The target was a bacterial thiamine-binding protein domain-containing protein: MNANVAIQVLPNVTDDAEVVRIVDEVLDYIKASGYKYYVGPSETSIEGDYEGLMEIVKQCQYIAVKAGCDKVYTYVKITYAPEEKILTIDEKVTKHHQN

The starting binder was a nanobody of 122 residues: QVQLQESGGGLVQPGGSLRLSCAASGFDLRLYAMSWVRQAPGEGREWVSDIMPFRGTTYYADSVKGRFTIARDNVKNTLYLLMDSLKSDDTAVYYCARRGYEDSGDSRYSYWGQGTQVTVSS

The two are predicted to dock like this:
């Protein structure tokens, strides 16, 4: 693990119910990616390898547009630590990478 | 629209090998956590192996570690389970599954294939 991302997806639609539906589709994808995540009140934090997290950020935007908006505003905070510590067997997460 | 179709099961002698395939359609395998799960007669479902999206980090149940290999072909959109040194205890229906929205039990997989029977018998 060498990165953390906090992402907020804001679809450019006028109907509040549509905002919620589209954001829920994005959240559903994050959950299905298998990466460890935490859903906050305005943003979702995701942990993992930097390259995978950047792919997840990209896919979240594609999913939002496909779900029903023609423009999405995306706010991303990135913590990047390129010198990943070598983990011992005892420091590894569970054998199932569950949230 | 999402479909998973397993193949490659069959009857094999102890110590033998099989390769299971899972053809995926309606989604890109590269983007999702994928699993193999098996169910022996009269038992609950048992997690076998995971492959994570993108870089494809793999994980295995202790019962199969060193004998089974999960792999993914992103061009063919196909997931594999390479099974070596098969034992009678490996007899089960093997399912490929895509991780879903729930955290526990069978509900943590949103989509399942039909399963493929593996029988290890002399």
């Amino acid at each position: 693990m060498n990165a953390n991302v906090a992402i907020q997806v804001l679809p450019n639609v006028t109907d509040d119910a549509e905002v919620v539906r589209i954001v829920d589709e994005v959240l559903d994808y994050i959950k299905a990616s298998g990466y460890k995540y935490y859903v906050g009140p305005s943003e979702t934090s995701i942990e993992g390898d930097y390259e995978g997290l950047m792919e997840i950020v990209k896919q979240c935007q594609y999913i939002a547009v496909k779900a029903g908006c023609d423009k999405v505003y995306t706010y991303v905070k990135i913590t990047y630590a390129p010198e990943e510590k070598i983990l011992t067997i005892d420091e590894k997460v569970t054998k199932h990478h569950q949230n | 629209q999402v479909q998973l179709q397993e193949s490659g099961g069959g009857l094999v002698q102890p110590g033998g090998s099989l390769r299971l395939s899972c053809a995926a359609s309606g989604f890109d395998l590269r983007l999702y956590a994928m699993s193999w799960v098996r169910q022996a007669p009269g038992e609950g479902r048992e997690w076998v192996s995971d492959i994570m999206p993108f870089r494809g980090t793999t994980y295995y149940a202790d019962s199969v570690k060193g004998r089974f290999t999960i792999a993914r072909d992103n061009v063919k959109n196909t997931l594999y389970l390479l099974m070596d040194s098969l034992k009678s205890d490996d007899t089960a229906v093997y399912y490929c599954a895509r991780r879903g929205y729930e955290d526990s039990g069978d509900s943590r997989y949103s989509y399942w294939g039909q399963g493929t029977q593996v029988t290890v018998s002399s």

The site centred on two target helices and the loop around Gly34 and Tyr35, with residues numbered sequentially along each chain. In the binder's CDR1, Arg30 formed a salt bridge with target Glu55, while Leu31 and Ala33 made backbone hydrogen bonds to target Tyr29 and Ala32. CDR2 lay against the loop and the second helix, and CDR3 reached target Asp28 and Lys31. All structures and binding effects described here were computed, and none was measured.

## F54K in CDR2

The F54K mutant was, by the model, far less likely to bind than the starting design. Phe54 had packed against target Tyr35, Gly52, Glu55 and Ile56, whereas lysine gave no reliable pose. This largely nonpolar patch probably accommodated a charge poorly.

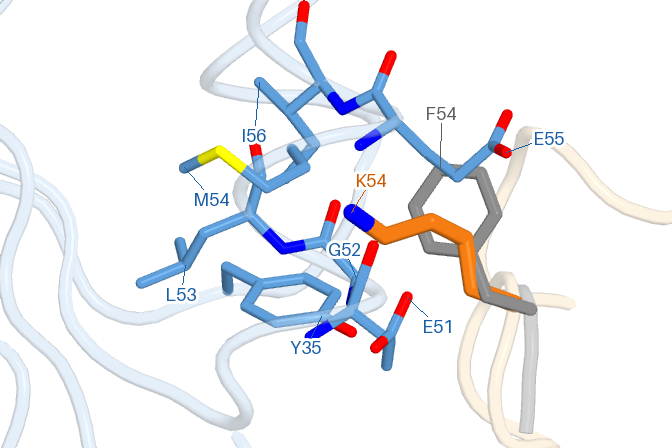
F54K overlaid on the earlier pose, with the old side chain in gray, the new in orange and target residues, including Tyr35, Glu55 and Ile56, in blue. These views use one predicted model apiece and draw its polar contacts as dashes; some don't hold up in repeat predictions, and the text doesn't count them.

## F54N in CDR2

F54N also made predicted binding far less likely, and the complex could not be placed with confidence. Asparagine is neutral but small and polar, so it presumably could not replace the ring between target Tyr35 and Ile56.

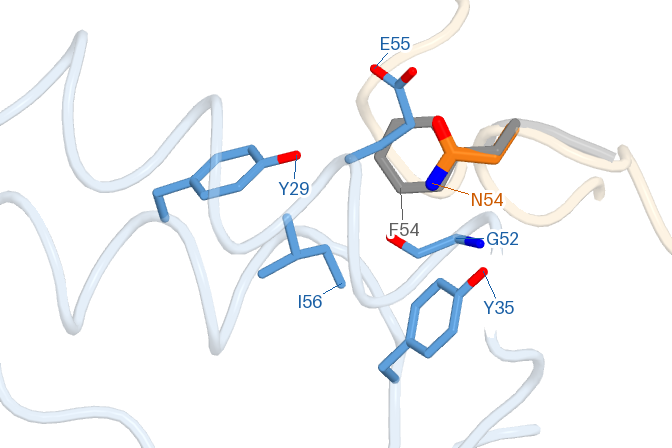
F54N overlaid on the earlier pose, near target Tyr35, Gly52 and Ile56.

## R55K in CDR2

With R55K, the model judged the nanobody more likely to bind, and this mutant became the working design. Both side chains packed against target Asp49, keeping a positive charge near its carboxylate. The unchanged contact did not explain the gain.

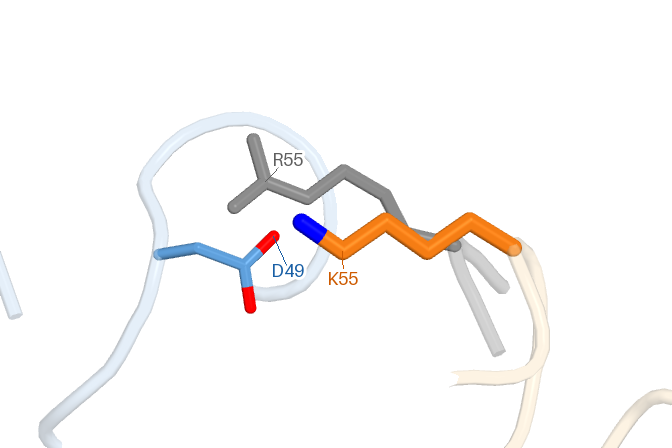
R55K beside target Asp49.

## A33E in CDR1

A33E left the binder far less likely to bind than the working design, according to the model. Ala33 had shared a backbone hydrogen bond with target Ala32, and the mutant had no dependable pose. So close an approach may leave little room for glutamate.

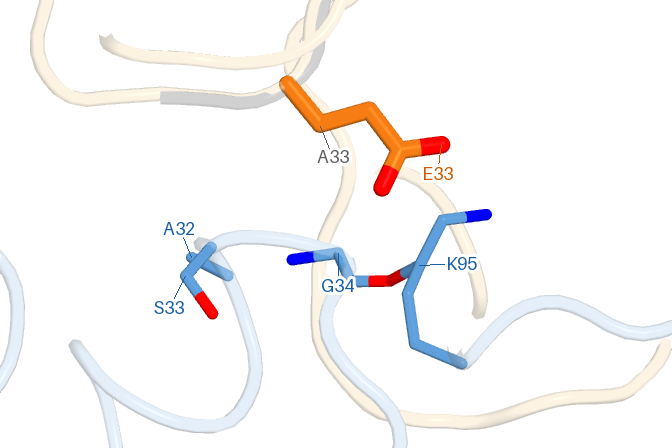
A33E overlaid on the earlier pose, near target Ala32, Ser33 and Gly34.

## G100L in CDR3

G100L raised the modelled likelihood of binding and joined R55K in the working design. Glycine had only grazed target Lys31 and Ala32, whereas leucine packed against both. The pose shifted, and binder Tyr101 exchanged its contact with target Asp28 for a backbone hydrogen bond with Lys31 and packing against Gly34 and Tyr35. Both the added nonpolar surface and the resettled loop may have helped.

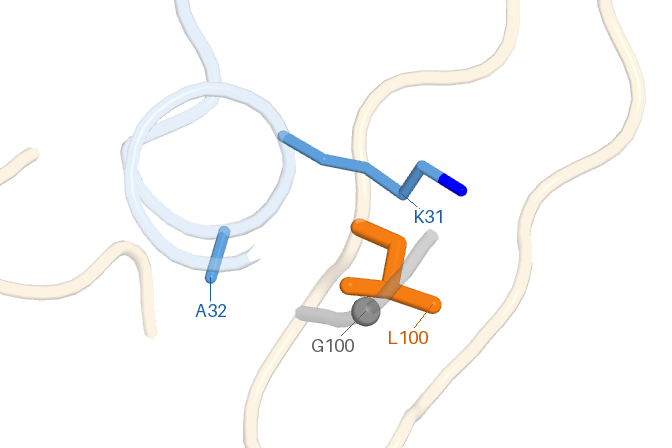
G100L near target Lys31 and Ala32, with the old binder overlaid on the new pose.

## R99W in CDR3

The model found R99W far less likely to bind. Arg99 had made only glancing contact with target Lys31, Ala32, Gly34 and His97, yet tryptophan yielded no credible complex. Its rigid ring may have fitted poorly where a flexible chain had been.

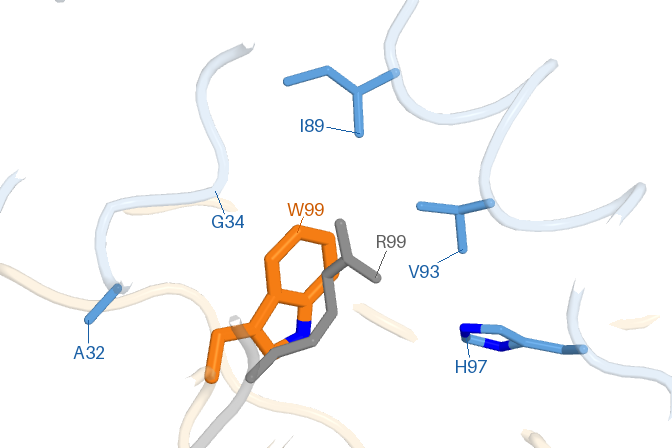
R99W overlaid on the earlier pose, near target Ala32, Gly34 and His97.

## L100Q in CDR3

L100Q left the predicted likelihood of binding essentially unchanged, and leucine was retained. In a shifted pose, glutamine only brushed target Lys31, Ala32 and Gly34. Leucine's closer packing therefore seemed dispensable, and the earlier gain may have owed something to replacing a flexible glycine.

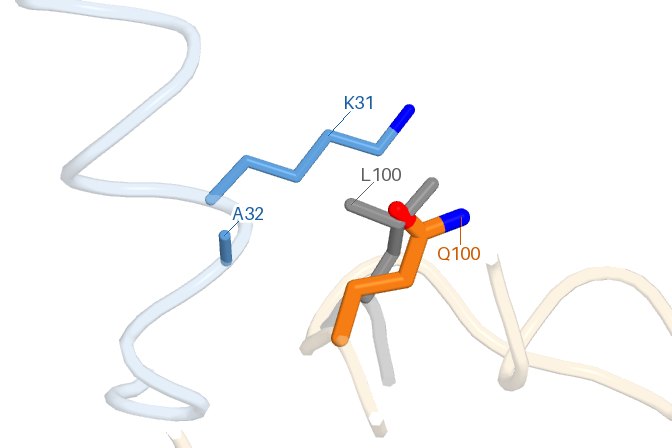
L100Q beside target Lys31 and Ala32.

## Y32V in CDR1

Binding became far less likely in the model with Y32V. Tyr32 had rested against target Tyr29 and Ala32, and no trustworthy pose emerged with valine, which probably lacked the reach and flat surface of the ring.

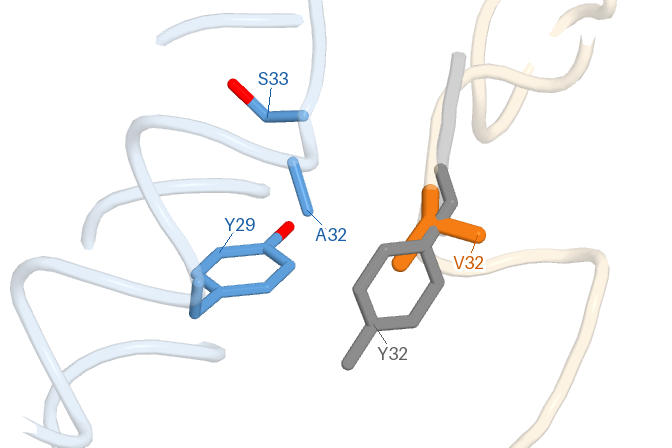
Y32V beside target Tyr29, Ala32 and Ser33.

## Y109L in CDR3

Y109L was predicted to be far less likely to bind and gave no reliable pose. Tyr109 had no persistent contact with the target, so contacts did not explain the loss. It may have supported the conformation of CDR3.

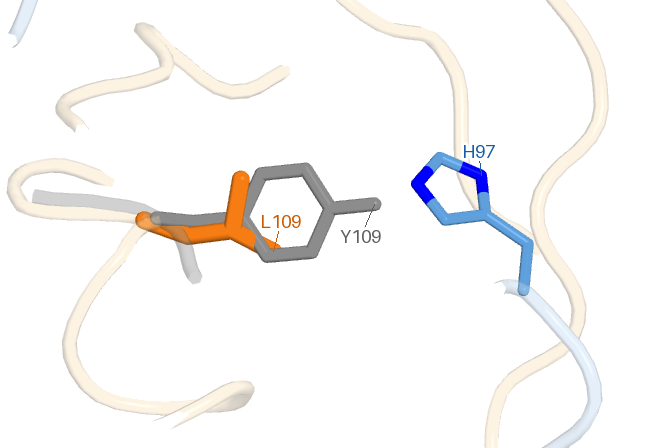
Y109L overlaid on the earlier pose, with target His97.

## R98S in CDR3

R98S sharply lowered the computed likelihood of binding. Arg98 had scarcely reached target Ala32, but serine left the binder's placement uncertain. An arginine at the base of CDR3 often braces the loop, which could account for this sensitivity.

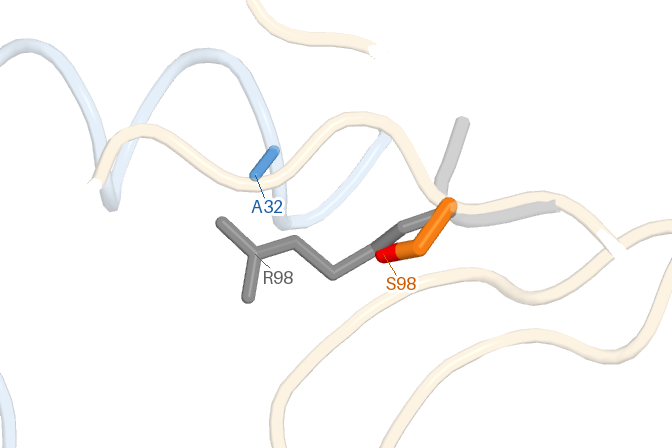
R98S overlaid on the earlier pose, near target Ala32.

## Y32D in CDR1

By the model, the Y32D mutant was far less likely to bind, and no convincing pose was found. Aspartate removed the ring that had met target Tyr29 and Ala32, and its charge would probably be costly to bury there.

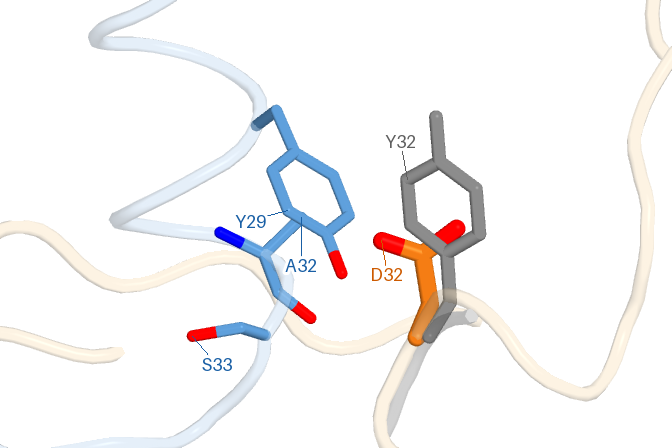
Y32D overlaid on the earlier pose, near target Tyr29, Ala32 and Ser33.

## Y32I in CDR1

Y32I likewise made modelled binding far less likely. Isoleucine still packed against target Tyr29 and Ala32, although the pose shifted. Together with valine and aspartate, this suggested that the position needed tyrosine's size or aromatic shape, and that hydrophobicity alone was insufficient.

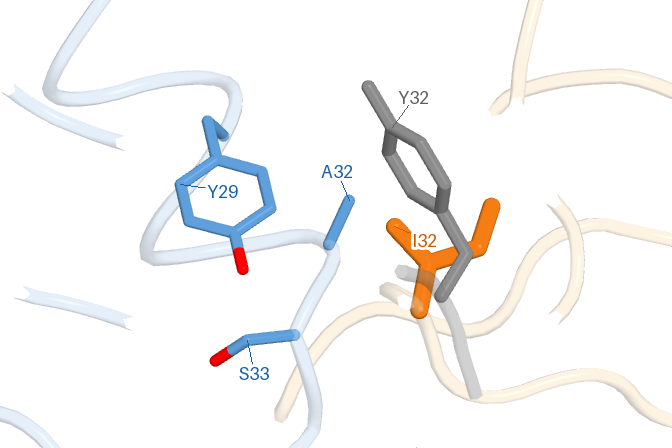
Y32I beside target Tyr29, Ala32 and Ser33.

## G105A in CDR3

With G105A, the predicted likelihood of binding fell steeply. Gly105 had only skimmed target His96, yet alanine gave no dependable pose. The loop may have required a backbone conformation, or a tight space, suited to glycine.

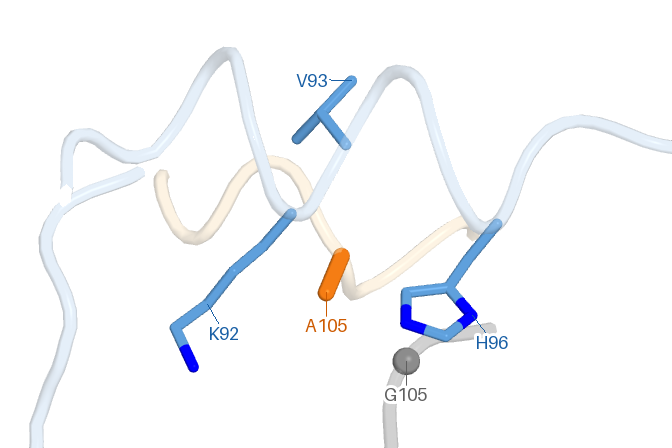
G105A overlaid on the earlier pose, near target Lys92, Val93 and His96.

## L31T in CDR1

The model rated L31T less likely to bind. Threonine kept the backbone hydrogen bond to target Tyr29 and the contact with Gln59, and also packed against Tyr29 in a shifted pose. These contacts did not explain the decline, though leucine's larger nonpolar surface may have fitted better.

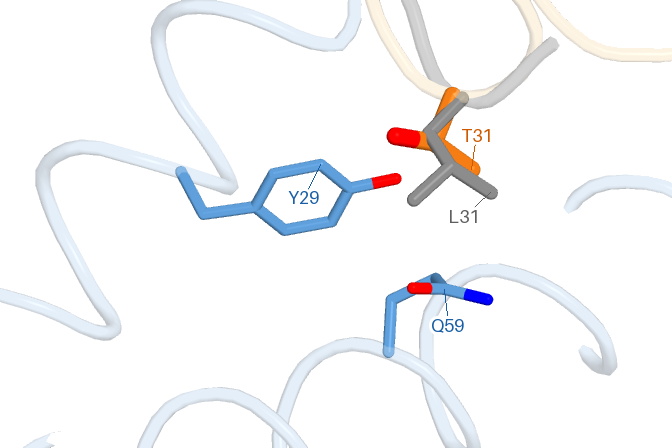
L31T beside target Tyr29 and Gln59.

## F54I in CDR2

F54I produced a mutant far less likely to bind in the model, with no credible pose. Since a nonpolar replacement fared as lysine and asparagine had, the patch between target Tyr35 and Ile56 appeared to favor a broad aromatic ring.

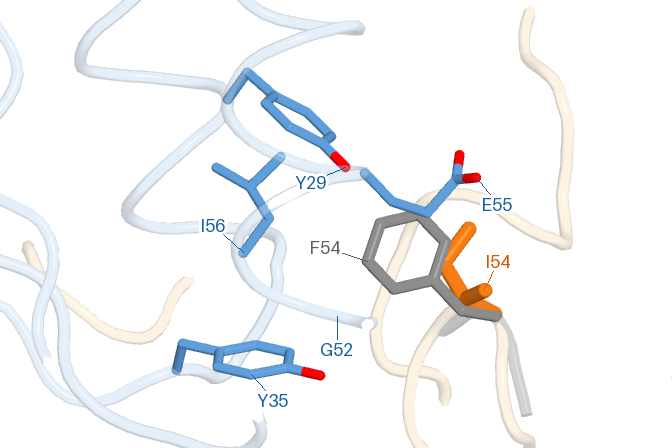
F54I overlaid on the earlier pose, near target Tyr35, Gly52 and Ile56.

## R99D in CDR3

Predicted binding was far less likely after R99D. Arginine's light contacts with target Lys31, Ala32, Gly34 and His97 gave way to an unresolved pose. Both aspartate and tryptophan removed a long, positive side chain, which may have mattered for local electrostatics or loop structure.

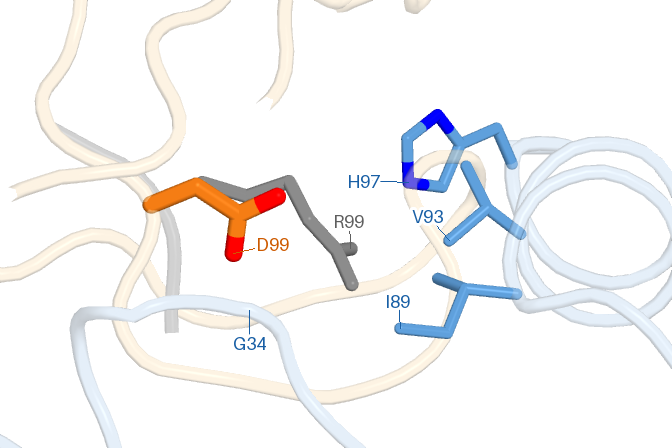
R99D overlaid on the earlier pose, near target Gly34, Val93 and His97.

## Y101R in CDR3

Y101R made the nanobody far more likely to bind, by the model, and entered the working design. Arginine kept the backbone hydrogen bond with target Lys31 and the packing against Gly34, Lys36 and Tyr37, lost the contact with Tyr35, and added a backbone hydrogen bond to Tyr37. As the pose shifted, binder Asp103 also formed hydrogen bonds to Tyr37. This polar network along the target strand plausibly underlay the gain.

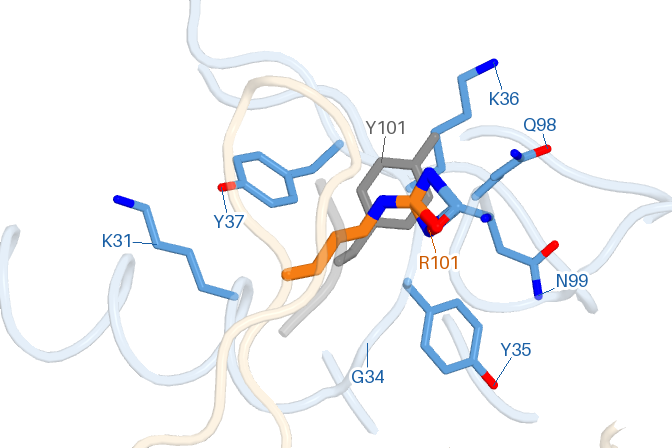
Y101R beside target Lys31, Gly34, Lys36 and Tyr37.

## M52E in CDR2

The M52E mutant was computed to be less likely to bind, so methionine stayed. Met52 had packed against target Gly34 and Tyr35, whereas glutamate made no lasting contact. A new salt bridge between binder Asp103 and target Lys31 apparently did not offset the lost packing.

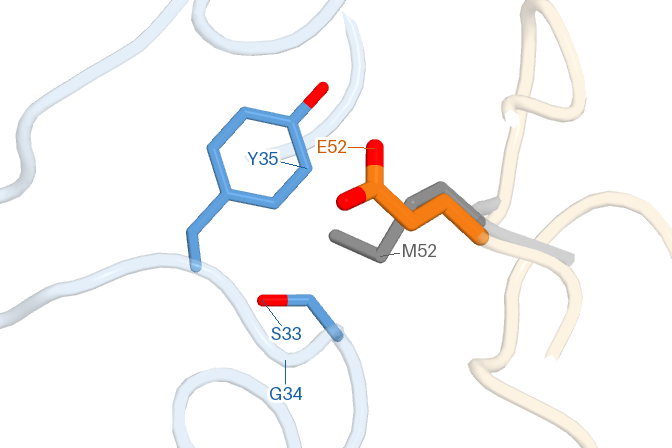
M52E beside target Ser33, Gly34 and Tyr35.

## The resulting design

The best design combined R55K+G100L+Y101R, had a confidently predicted interface and was, by the model, far more likely to bind than the start: QVQLQESGGGLVQPGGSLRLSCAASGFDLRLYAMSWVRQAPGEGREWVSDIMPFKGTTYYADSVKGRFTIARDNVKNTLYLLMDSLKSDDTAVYYCARRLREDSGDSRYSYWGQGTQVTVSS

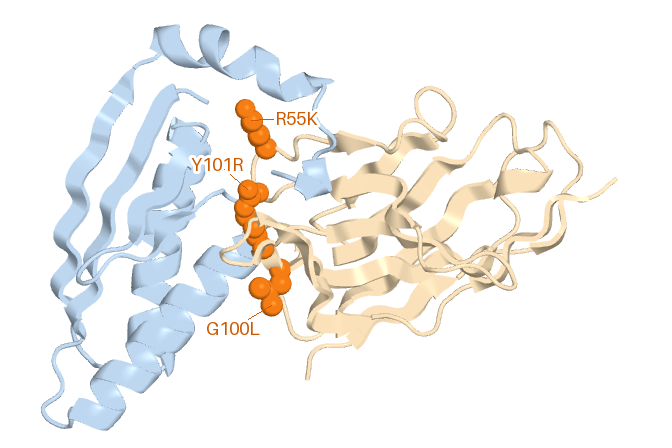
The whole final complex, with the target in pale blue, the binder in pale orange and the substituted side chains as orange spheres.

Against this target, the predictions favored aromatic side chains facing the helices: binder Tyr32 against target Tyr29 and Ala32, and binder Phe54 between target Tyr35 and Ile56. Around them, they favored nonpolar Leu31 and Met52 and a small Ala33 in the binder, alongside the salt bridge from Arg30 and the packing of Pro53, neither of which was varied. Lysine was preferred to arginine at position 55, although it was not among the final contacts.

In CDR3, the model favored leucine or glutamine over glycine at position 100 and, above all, Arg101, which together with Asp103 formed hydrogen bonds to target Tyr37. It disfavored replacing the rings at binder positions 32 and 54, even with aliphatic side chains, and placing acidic residues at 32, 33, 52 or 99. It also favored keeping binder Arg98, Arg99, Gly105 and Tyr109, which made little or no contact with the target yet tolerated none of the substitutions tried.